The binding site on [ribosomal protein bS18]-alanine N-acetyltransferase from a Clostridiaceae bacterium mixes greasy and charged chemistry. Aromatic rings and leucines lie among acidic and basic side chains, so a binder has to cover the nonpolar patches while accommodating the charges beside them. The starting design is a 93-residue minibinder that meets this surface mainly through its second and third helices. Every structure and change in binding described here is predicted, not measured.

Target sequence: MQIVPMQKKHLKNVMAIEKESFGIDSWSLQFFQSELKSKLSHYICVIDKDNKIAGYAGCRMLFEDAEIVNICVAPPYRKLGIGKMMMRYFIDMWIDRKIQRAYLEVRVGNNVAINLYKKFGFETISTRKGYYKDGEDAYVMLLDINKL

Starting binder: GVEKVPMPKEVAEQQLERLDKIAENASQKAQKMINFLQRVFEIIKNSPEDYVPKEMSDQIIAFLKELRGNLSGEKRELAQAAIDQVEAQQALR

Modelled complex:
């Protein structure tokens, strides 16, 4: 497994995984195209030895603050530590770039993701009511880089 | 050493008000940008310092310009007003 920068050539396969994983909640091709042009975003793919995409993720950084924009593990590659691998990559990058705080939003019912984030030191700091299209709330979670 | 830009809490509060208006019925992409900018301006508002590093101010302007590119009509004008005000703070030397 190898982490590489997400590029235009990956987007066909990223979109296939996105639609399979999120259905009607999937982000559009135009969203990913815009994110790849942004100088304020950092997107990665995890590829296997056959160049198949096992997962992808993106973050945004502003001065000392970061946020996870999205993180997705392709269904055939679940429970192989791919999500952990991507999160470790971002934390190492944030430390290198002197980021002090990282944030994310997560569905309150997504216990698998919440437990993963807690293992990296994220803590719930607030709730955004009705944040998702179906009316589900989001937890806002914070990682204080200085407490690692 | 670090170049500083005056950024009183009142200026941050004005951007938070603009962002609240822009957030009404915002697209998925715009909403994530708005959330992140709101956190940044909340940090500035609650800081004992009346200054921010110029690098931070430059990056705020860059984020606001990306947000503006995802807006139209009155919301785009609100984003432009936010850009103009932060640029005006940079020019106060």

Each variant is built on, and compared with, the best design so far, called the reference. Residues belong to the binder unless identified as the target's.

## Variant 1: M33E

M33, in helix 2, only grazes target R60. With glutamate there, predicted affinity decreases sharply, and methionine stays. E33 lies near target E35, so repulsion is a likely cause. N35 also stops packing against target R128.

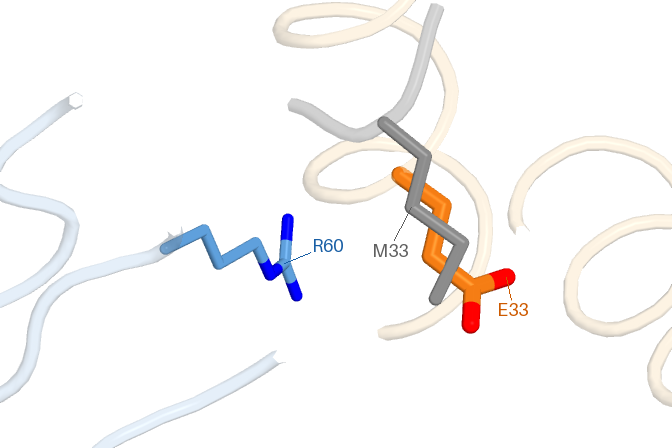
M33E beside target R60, with the old side chain in gray, the new one in orange and target residues in blue. Throughout, dashed lines are the polar contacts of just the one model drawn; the discussion ignores those that don't recur across predictions.

## Variant 2: F36M/V40R

In helix 2, F36 covers target R60, M61, L62, D65, A66 and E67, while V40 rests on target L62. The double substitution outperforms the reference in silico and replaces it. M36 keeps all those contacts except target D65, which now forms a salt bridge with R40. N35 trades packing for a hydrogen bond with target R128. The new bridge may outweigh R40's closeness to positively charged target R101, though neither substitution is tested alone.

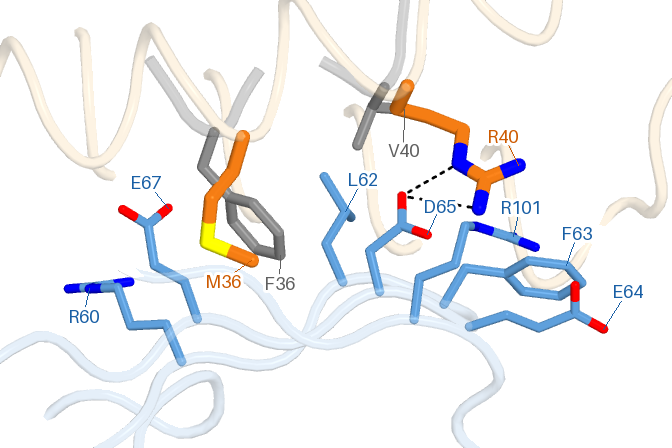
F36M/V40R with target R60, L62, D65, E67 and R101.

## Variant 3: L37Q/E55M

L37 in helix 2 brushes target L62, and E55 in helix 3 has marginal contact with target F63. The variant is predicted to bind far worse and is dropped. It cannot be placed reliably on the target, so its contacts are unknown. Losing a leucine might disturb the binder's own packing, but either substitution could be responsible.

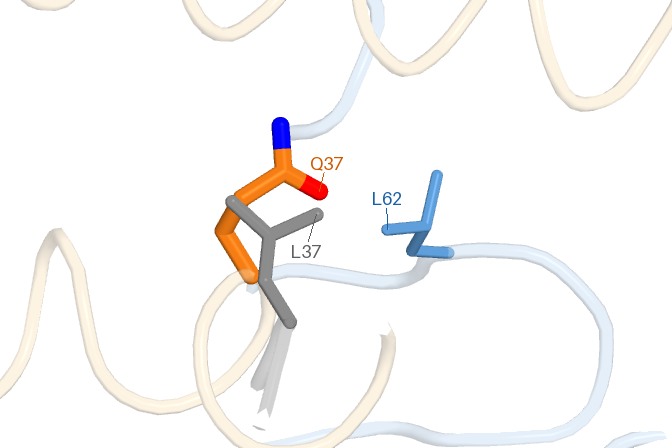
L37Q near target L62.

## Variant 4: L37F/R40I

L37 lies at the edge of target L62, while R40 pairs with target D65. Replacing both is computed to be strongly unfavorable, and the reference stands. F37 finds no lasting contact, I40 lies against target L62 and D65 without a salt bridge, and K29 loses its links to target S34 and E35. Lost polar interactions and the bulkier ring may both contribute.

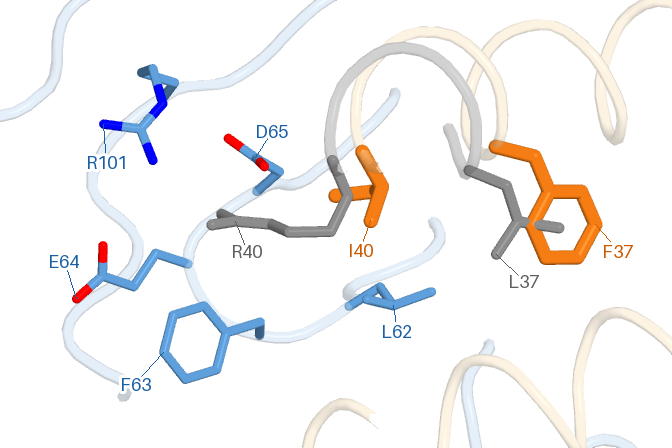
L37F/R40I with target L62, D65 and R101.

## Variant 5: M56F

M56, in helix 3, leans on the target's loop residue F63. Phenylalanine underperforms by a wide margin in silico and is not kept. It touches the same target ring, so the contacts do not explain the loss. A rigid side chain may fit poorly here.

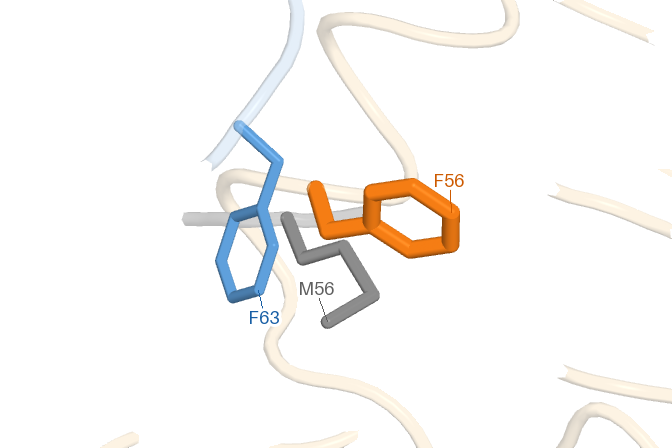
M56F against target F63.

## Variant 6: L37F/P53T

L37 scarcely reaches target L62, whereas P53, in strand 2, sits against target F63. Predicted affinity decreases steeply, and both substitutions are discarded. Neither new residue holds a target contact, and the hydrogen bonds from Q59 to the target F63 backbone and from K29 to target S34 disappear. Proline may help position helix 3, although L37F, shared with variant 4, is also a suspect.

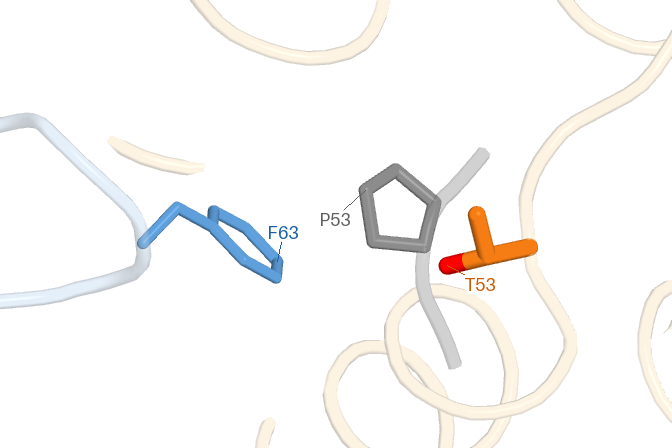
P53T near target F63.

## Variant 7: M56E

Glutamate replaces the methionine that contacts target F63. This variant is predicted to bind better and becomes the reference. E56 still meets the ring, while L37 now packs against target L62 and A62 against target L40. No new salt bridge appears, so the benefit may come from subtly different seating of the helices.

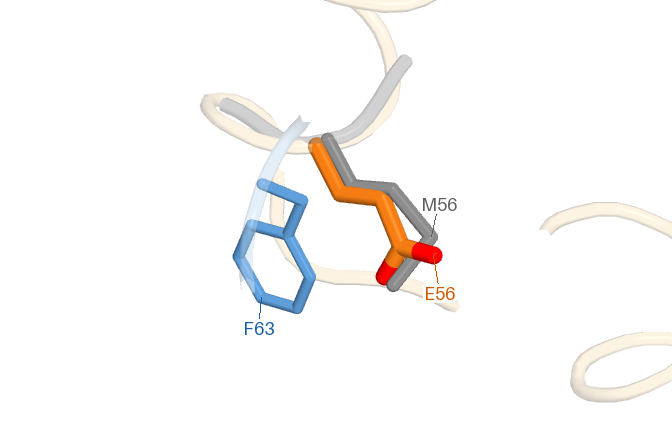
M56E against target F63.

## Variant 8: E56K

This substitution reverses the charge of E56, which rests on target F63. It is computed to be highly unfavorable, so glutamate remains. K56 keeps the ring contact and even forms a salt bridge with target E64, while A62 leaves target L40. The contacts offer no clear explanation, and an added ion pair evidently does not guarantee a predicted gain.

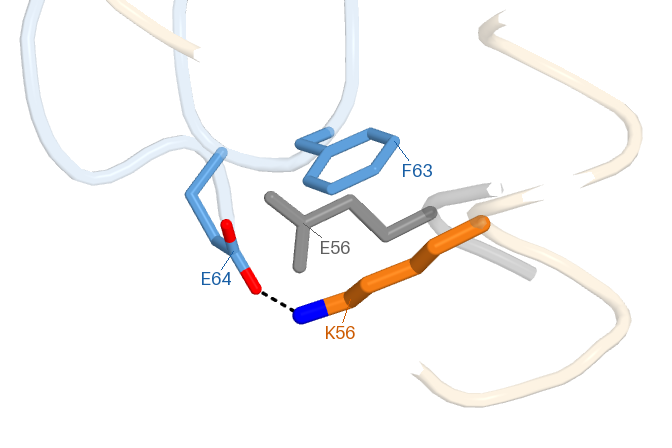
E56K with target F63 and E64.

## Variant 9: A62E

A62, in helix 3, touches target L40. Glutamate leaves predicted affinity essentially unchanged and is not adopted. E62 makes the same contact, and its charge probably faces solvent.

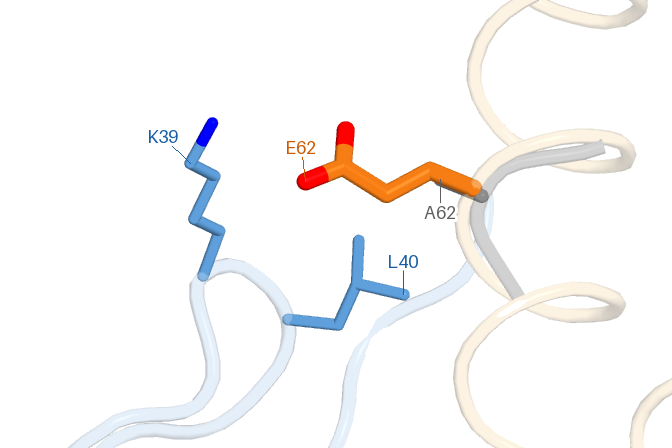
A62E beside target K39 and L40.

## Variant 10: R39L/R40Q

In helix 2, R39 forms salt bridges with target E67 and E105 and lies against target Y103. R40 pairs with target D65 and touches target L62 and F63. Replacing both gives a variant predicted to bind much worse, and the arginines stay. No dependable bound arrangement emerges. Removing three salt bridges is the likely cause, but the cost cannot be divided between the positions.

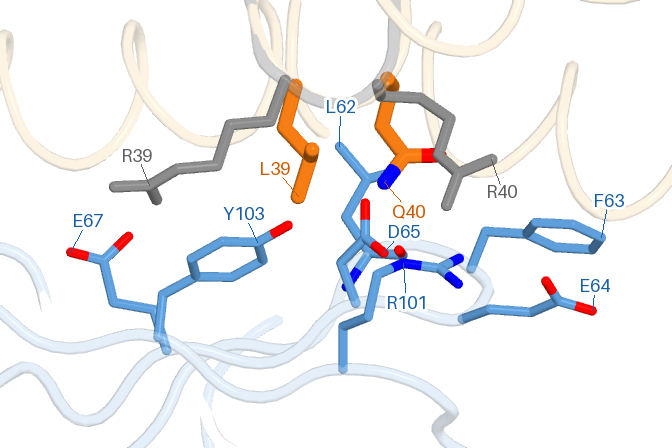
R39L/R40Q laid onto the reference's pose, with target L62, D65, E67 and Y103.

## Variant 11: K29E

K29, in helix 2, touches target F31, hydrogen-bonds to target S34 and pairs with target E35, but also sits near target R60. With the charge reversed, predicted affinity increases, and the variant becomes the reference. E29 lies against target W27 and F31. Relief of repulsion from target R60 may be worth more than the polar contacts given up.

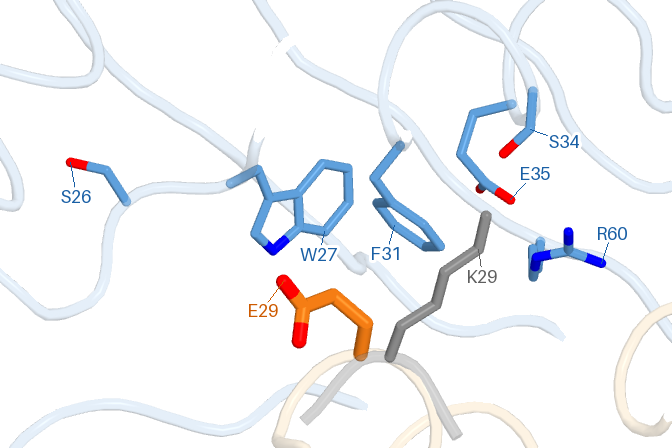
K29E among target W27, F31, S34, E35 and R60.

## Variant 12: Q59R

Q59, in helix 3, hydrogen-bonds to the backbone of target F63. Arginine substantially underperforms in silico, so glutamine is retained. R59 packs against that residue without the hydrogen bond, and L37 loses its packing with target L62. The backbone bond probably helps hold the helix in register.

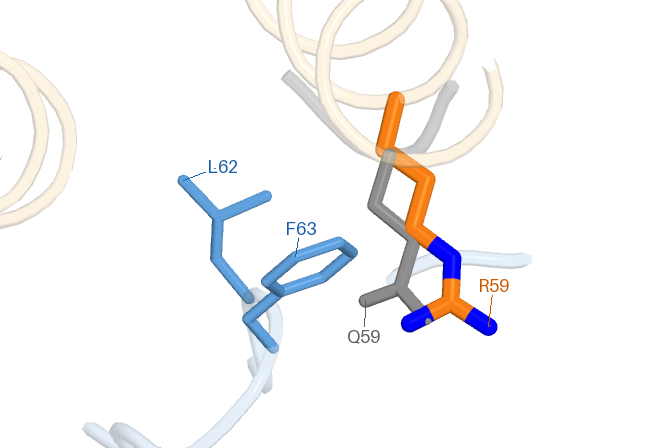
Q59R with target L62 and F63.

## Variant 13: N70A

N70, in helix 3, makes only glancing contact with target F31. The substitution is computed to be neutral, and the reference is unchanged. A70 has no persistent contact, suggesting that this position contributes little.

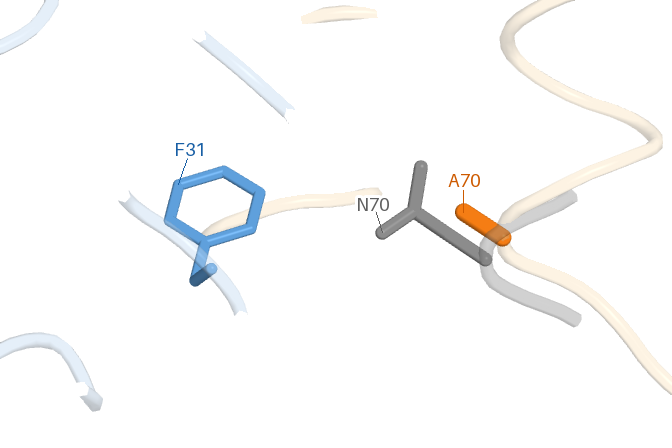
N70A near target F31.

## Variant 14: Q28M

Q28, in helix 2, rests against target Y131. The methionine variant is predicted to bind about equally well and is not carried forward. M28 reaches target Y132 as well, but extra contact with this loop apparently adds little.

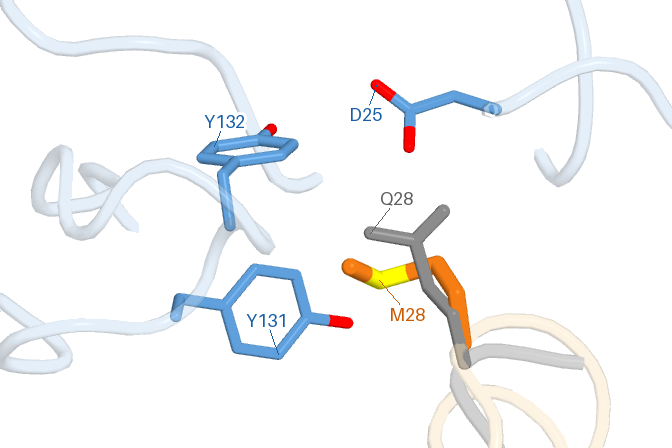
Q28M with target D25, Y131 and Y132.

## Variant 15: R40E

R40 touches target L62 and pairs with target D65, close to target R101. Predicted affinity decreases with glutamate, and arginine stays. E40 keeps the leucine contact but puts a negative charge beside target D65. This single substitution suggests that complementing that aspartate matters more than avoiding target R101.

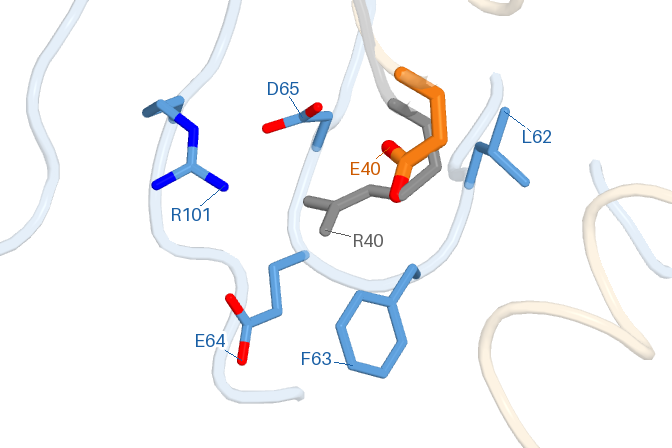
R40E with target L62, D65 and R101.

## The final design

The best design is variant 11, which carries K29E/F36M/V40R/M56E and is predicted to bind far better than the start, with a confidently modelled interface.

Final binder: GVEKVPMPKEVAEQQLERLDKIAENASQEAQKMINMLQRRFEIIKNSPEDYVPKEESDQIIAFLKELRGNLSGEKRELAQAAIDQVEAQQALR

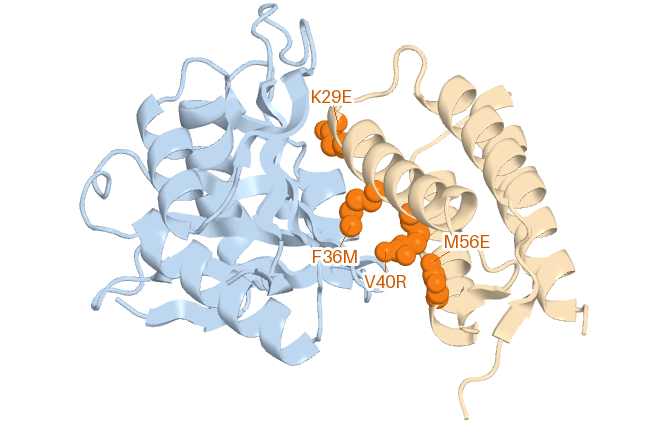
The final complex, with the target in pale blue, the binder in pale orange and side chains that differ from the start as orange spheres.

## What this target wants

The predictions favor positive charges on helix 2 facing the target's acidic strand residues: K32 with target E105, R39 with target E67 and E105, and R40 with target D65. Between them, nonpolar M33, M36 and L37 cover the target's stretch from R60 to L62. Charge preference is local, since position 29, near target R60, does better with glutamate than lysine.

On helix 3, the predictions favor glutamate at 56 against target F63 and glutamine at 59 for its backbone hydrogen bond. The binder's F63 and E66 also contact target L40 and R60, though, like K32, they are never varied. Positions 28, 62 and 70 each tolerate the one substitution tried.

The models disfavor glutamate at 33 or 40, phenylalanine or lysine at 56, arginine at 59, and losing R39 and R40 together. Replacing L37, P53 or E55 also looks risky, although that evidence comes only from paired substitutions.